Client: The target is thioredoxin: MSVIHIKSAAEFDTYLSKGKCAVDFTAVWCGPCQFIGPKFDALSKKYTTIQFLKVDVDEVAEIAERLAISAMPTFCFFDNGQQSVSQLVGANEKELDRKLTELESS

The starting minibinder is: SVREILREVLESAERYFDKVPEEAKGLMRELMGALREGYRRFDDPDEAERFFREFRERHKGDKNYKYIRDYLIWIWDRLEEERRRRQ

Computed backbone of the complex, before any changes:
């Protein structure tokens, strides 16, 4: 399953309403975001029951504001629109994998 | 290693420098300078962490702080991982 690059808040809400989602909040100027981005993409092939979404905070600021995203990268985890697993702040692949396992089994 | 961590972070900051807004490039250069200094000086993760926490204290009031905040979080996460590896 490929990573979905979110272009609007409406699109985001539609994806969140449909099962389990992992969201990568990112920006083009954010080095650690760019470091972990390919790892997030690779993990999307491991966790095939989870929808992987990317949100550029400069392109769709409304989403980041709504979720109070203040540092990047931040990863958020949803199950049918509810945050079922606590968010991860920072470019930590080991923790990202752990959080995805938690989401998958929840 | 600490030196490997700081080198990787520095290389990332250099690679994406063009994407940083003009008003924040000065502060990003300060971070890159600190990374170069840390690379030269430190092999101990505790010393490196203190150095970058002092850097944060000097700059956390800057309106452009958000552009370096994420790098500092990344540095501290990587230094913590290095501590665990040495244990």
């Amino acid at each position: 399953m490929s990573v979905i690059h979110i272009k609007s808040a409406a699109e985001f809400d539609t994806y969140l309403s449909k099962g389990k989602c992992a969201v990568d909040f990112t920006a083009v100027w954010c080095g650690p975001c760019q470091f972990i981005g390919p790892k997030f993409d690779a993990l999307s092939k491991k966790y095939t029951t989870i929808q992987f979404l990317k949100v550029d905070v400069d392109e769709v600021a409304e989403i980041a504001e709504r979720l109070a995203i203040s540092a990047m990268p931040t990863f958020c985890f949803f199950d049918n629109g509810q945050q079922s697993v606590s968010q991860l702040v920072g470019a930590n692949e080991k923790e990202l994998d752990r959080k995805l396992t938690e989401l998958e089994s929840s | 290693s600490v030196r490997e961590i700081l080198r990787e972070v520095l290389e990332s900051a250099e690679r994406y420098f063009d994407k940083v807004p003009e008003e924040a490039k000065g502060l990003m250069r300060e971070l890159m300078g600190a990374l170069r200094e840390g690379y030269r000086r430190f092999d101990d993760p505790d010393e490196a962490e203190r150095f970058f926490r002092e850097f944060r204290e000097r700059h956390k009031g800057d309106k452009n702080y958000k552009y370096i905040r994420d790098y500092l979080i990344w540095i501290w996460d990587r230094l913590e991982e290095e501590r665990r590896r040495r244990q």

Consultant: Every structure and binding outcome here comes from predicting and scoring complexes, not from measurement.

Client: What does the binder swap D77S do in round one?

Consultant: It ranks lower. On binder helix 4, D77 grazes target V89, G90 and A91, while serine only brushes target N92. Binder E8 gains contact with target F35, but these small changes don't explain the drop.

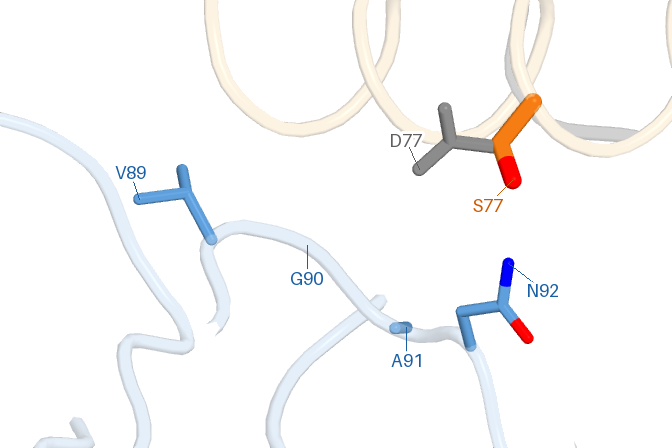
D77S near target V89, G90, A91 and N92, with the old side chain gray, the new one orange and the target blue. Each close-up shows one of several predicted models, with close polar atoms joined by dashes; only those that persist from model to model count as bonds in the text.

Client: How about Y16Q, D70L and R78W together?

Consultant: That is a poorer predicted binder. Leucine 70 trades aspartate's contacts with target A71 and M72, including a hydrogen bond to the M72 backbone, for target W29, C30 and P32. Binder Q16 retains target Q34, and W78 leans on target F35. No single swap can be blamed.

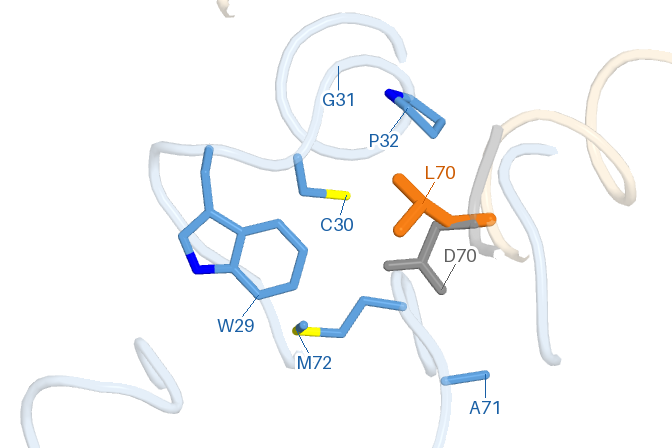
D70L among target W29, C30, P32, A71 and M72.

Client: And V20L, R69K, Y71I and I73R?

Consultant: The modelled interaction gets weaker. Isoleucine 71 cannot make tyrosine's hydrogen bond to the target G31 backbone. Lysine 69 still bonds to the target S70 backbone but leaves A71, and binder K19 loses target W29. Closer packing of L20 on target W29 and R73 on target V89 apparently doesn't compensate.

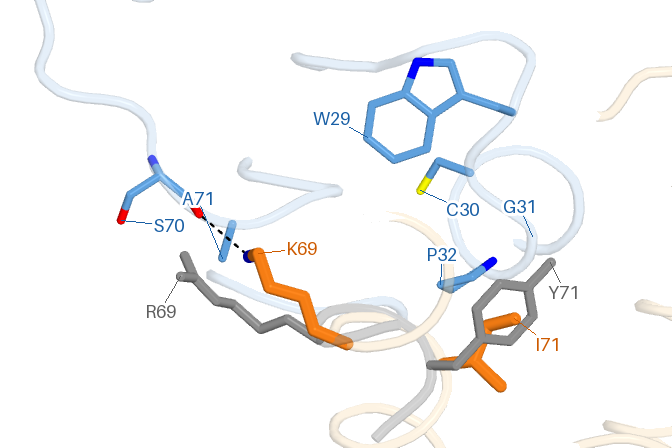
Y71I and R69K beside target G31, P32, S70 and A71.

Client: Round four combines V20L, K66Q and Y67H.

Consultant: It is far inferior by the score. Binder L20 and H67 both lie against target W29, while position 66 loses its faint touch there. Histidine may cover that tryptophan less well than the larger tyrosine, though the contacts don't settle it.

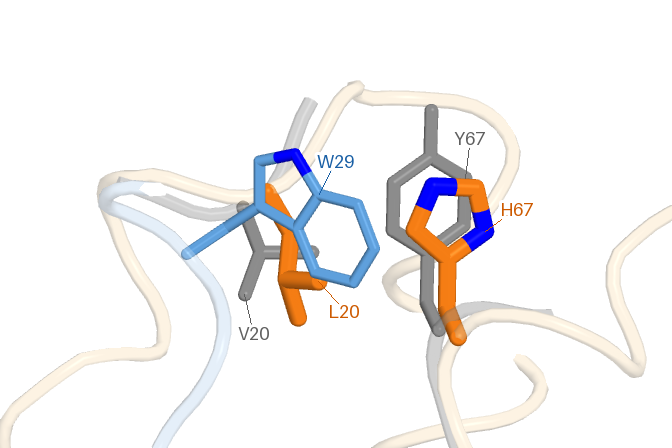
Y67H and V20L next to target W29.

Client: What about Y67E alone?

Consultant: It is predicted to bind far more weakly. Binder Y67 rests on target W29, and with glutamate there the binder cannot be placed reliably. A charged carboxylate is probably a poor substitute for a ring against an indole face.

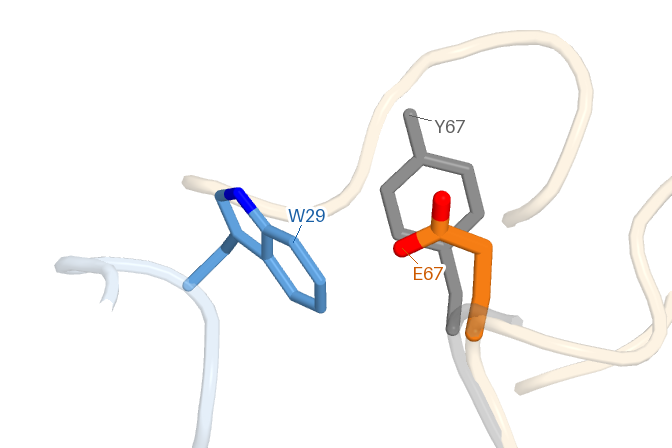
Y67E with target W29.

Client: And W76F alone?

Consultant: It ranks higher and becomes the incumbent, the design later swaps build on. Neither side chain touches the target consistently, so contacts don't explain the gain. The smaller ring might fit better within the binder.

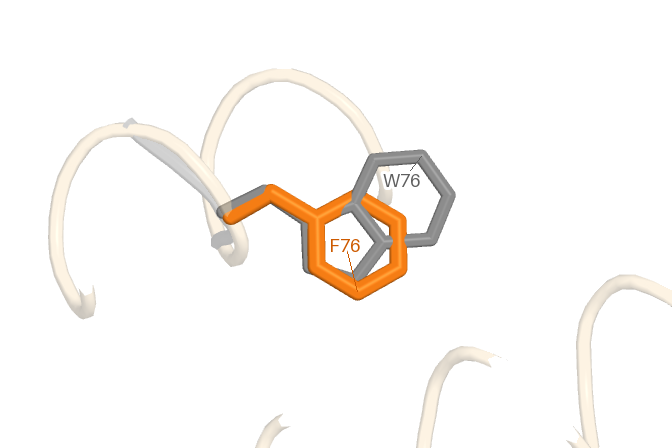
W76F, with no target residue near enough to draw.

Client: Round seven brings K19M, K66T, W74M and R84K.

Consultant: This is a much poorer predicted binder, with no dependable placement. In the incumbent, K19 lies on target V28 and W29, and W74 on target P32 and F35. Positions 66 and 84 make little or no contact, so the swaps at 19 and 74 are likelier causes.

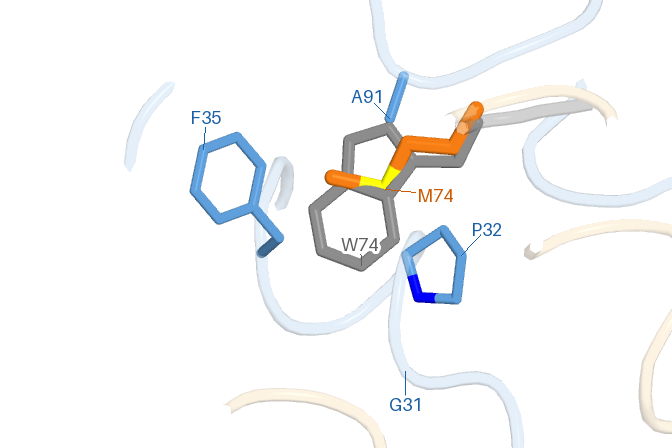
W74M near target G31, P32, F35 and A91.

Client: What happens with K19Q, Y67M, R69T and D70W?

Consultant: The design ranks far lower, and it docks differently. Binder Q19 moves to a patch including target M72, P73 and A91, M67 shifts from target W29 to F35, and W70 meets target W29, G31 and Q34. The hydrogen bonds from positions 69 and 70 to the target S70 and M72 backbones disappear.

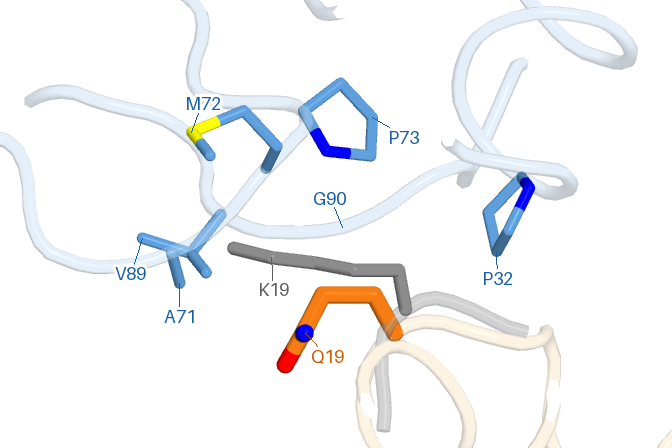
K19Q by target P32, M72, P73 and G90, with the old binder overlaid on the new pose.

Client: How do E8Q, S12Q and Y16V fare?

Consultant: The modelled interaction gets stronger, and all three enter the incumbent. On binder helix 1, positions 8 and 12 go from glancing contact to packing, Q8 on target F35 and Q12 on target G31 and F35. Valine 16 keeps target Q34 and adds W29 and G31. Broader coverage plausibly helps, though the swaps can't be separated.

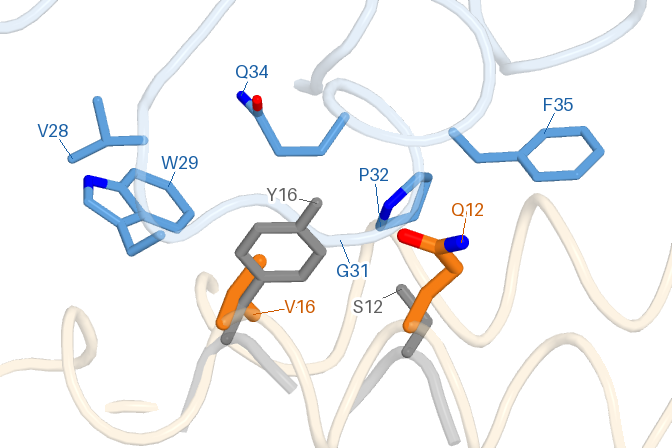
Y16V and S12Q facing target W29, G31, Q34 and F35.

Client: Round ten is D70F.

Consultant: Predicted binding is much weaker. Phenylalanine keeps target A71 and M72 and adds W29 and C30, but loses the M72 backbone hydrogen bond. Binder R69 also comes off target A71. A bulky nonpolar ring seems ill suited beside this polar stretch of backbone, despite touching more residues.

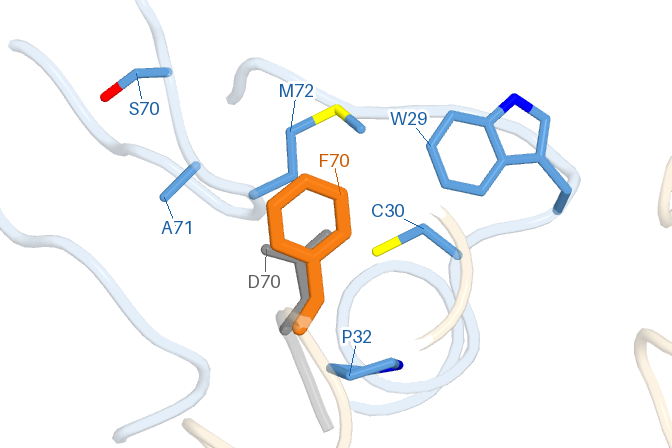
D70F amid target W29, C30, A71 and M72.

Client: What of Q12S, V16Y, D70N and R78L?

Consultant: That set is superior by the score and becomes the incumbent. Positions 12 and 16 revert to their starting residues, and binder Q8 and W74 lose their packing on target F35 and A91, respectively. Asparagine 70 moves from target A71 and M72 to C30 and P32, so the M72 hydrogen bond is dispensable here. Leucine 78 has no lasting target contact. A small neutral amide may suit position 70, but the gain isn't traceable to one swap.

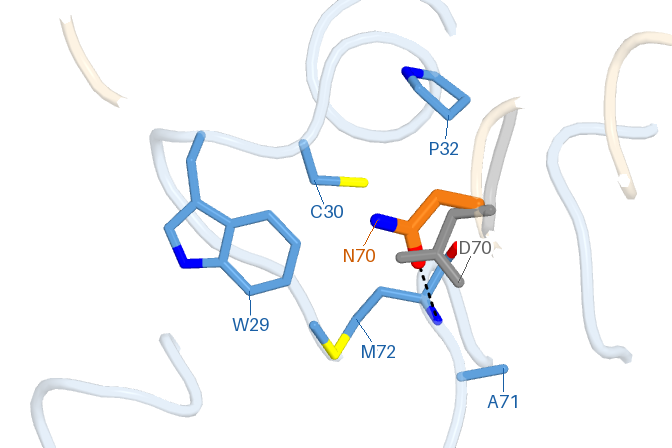
D70N with target C30, P32, A71 and M72.

Client: And Y71V by itself?

Consultant: It ranks far lower. Valine keeps target P32 but loses both packing and the backbone hydrogen bond at target G31. Binder R69 also leaves target A71, while binder P21 gains target W29. The short, branched side chain probably lacks the reach to cover the backbone that glycine leaves exposed.

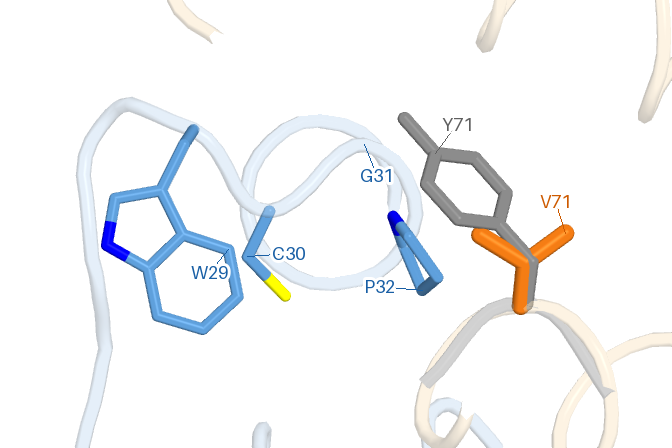
Y71V beside target G31 and P32.

Client: Round thirteen has K19L, V20F, N70F and W74M.

Consultant: It is far inferior by the score, and no reliable docking emerges. The swaps replace side chains resting on target V28, W29, C30, P32 and F35. Phenylalanine 70 and methionine 74 both feature in earlier large drops, making them plausible suspects.

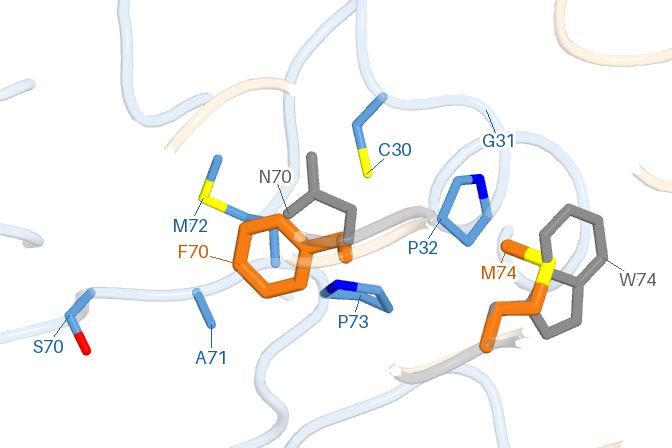
N70F and W74M overlaid on the earlier pose, near target C30, P32 and M72.

Client: How about S12Y, K19L and Y71Q?

Consultant: The variant is expected to bind more weakly. Binder Y12 packs against target G31, Q34 and F35, Q8 regains target F35, and L19 preserves lysine's contacts. However, binder Q71 and Y16 both lose target G31, and position 71's hydrogen bond goes too. Those losses may outweigh the added packing.

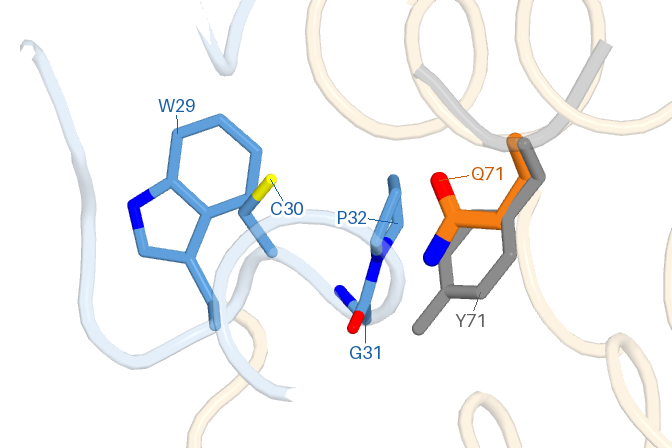
Y71Q next to target G31 and P32.

Client: And Y67H, R69I and D77R?

Consultant: The modelled interaction gets far weaker, and the binder's position is uncertain. The swaps remove the tyrosine on target W29 and the arginine bonded to target S70, probably greater losses than binder D77's light touch on target G90 and A91.

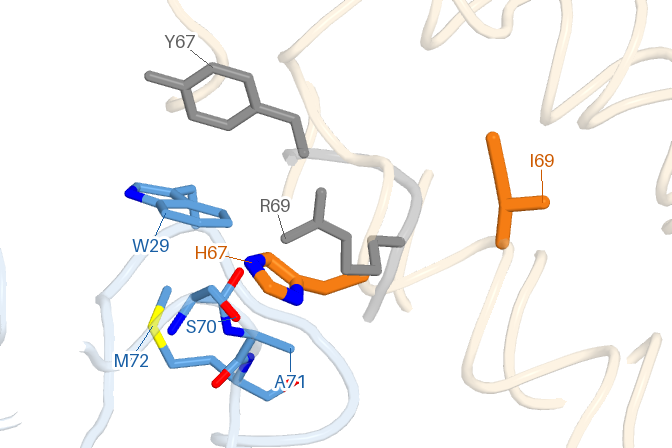
Y67H and R69I superposed on the earlier pose, with target W29, S70 and A71.

Client: What do Q8L, Y71I and W74I give?

Consultant: A far poorer predicted binder, without a trustworthy docking. Binder Q8 only skims target F35, but Y71 and W74 together cover target G31, P32 and F35. Greasy side chains alone apparently can't replace those rings.

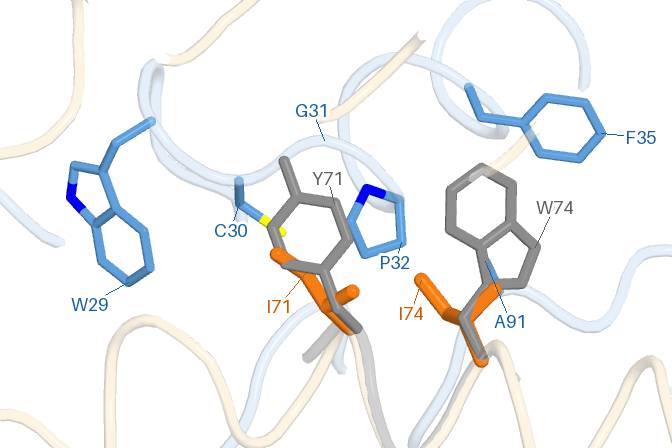
W74I and Y71I laid over the earlier pose, by target G31, P32 and F35.

Client: What about Y16T, K19R, Y71F and E81I?

Consultant: It ranks about level, so the incumbent stays. Threonine 16 keeps target G31 but loses Q34, arginine 19 retains target V28 and W29, and position 81 still just brushes target N92. Phenylalanine 71 covers target G31 and P32 without the hydrogen bond. That suggests the ring matters more than the hydroxyl, although a new bond from binder S12 to the G31 backbone may compensate.

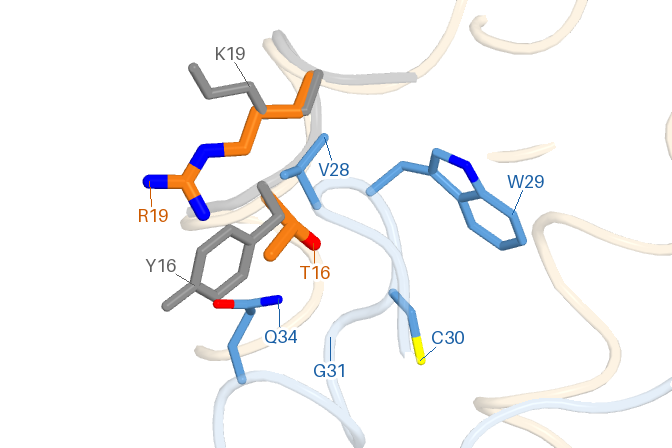
Y16T and K19R alongside target V28, W29, G31 and Q34.

Client: Which design is best overall?

Consultant: The one from round eleven, which carries E8Q, D70N, W76F and R78L. Its interface is confidently modelled, and it is predicted to bind far more tightly than the start: SVREILRQVLESAERYFDKVPEEAKGLMRELMGALREGYRRFDDPDEAERFFREFRERHKGDKNYKYIRNYLIWIFDLLEEERRRRQ

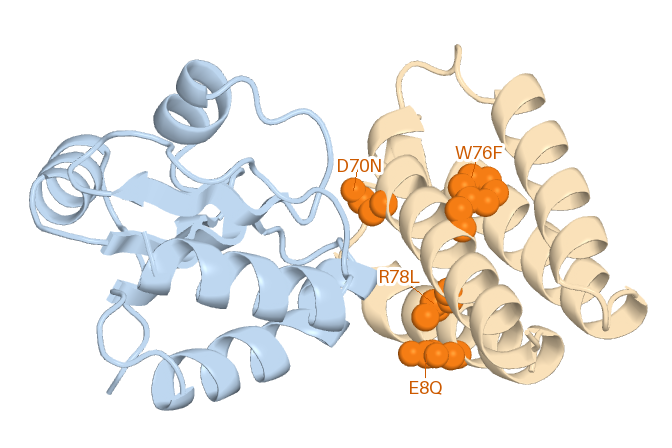
The final complex, with the target pale blue, the binder pale orange and side chains changed from the start as orange spheres.

Client: So what does thioredoxin want from a binder?

Consultant: The predictions favor aromatic rings along binder helix 4: Y67 on target W29, Y71 on target G31 and P32, and W74 on target P32 and F35. Single swaps support the first two, while the case for W74 rests on combined swaps. Binder R69 supplies a hydrogen bond to the target S70 backbone, and position 70 does best small and polar. On helix 1, the long side chain of K19 covers target V28 and W29, with arginine apparently tolerated, and position 16, near target G31 and Q34, seems more permissive.

The predictions disfavor glutamate and probably histidine at binder position 67, nonaromatic residues at 71 or 74, and bulky hydrophobes at 70. Extra packing elsewhere doesn't appear to make up for a lost ring.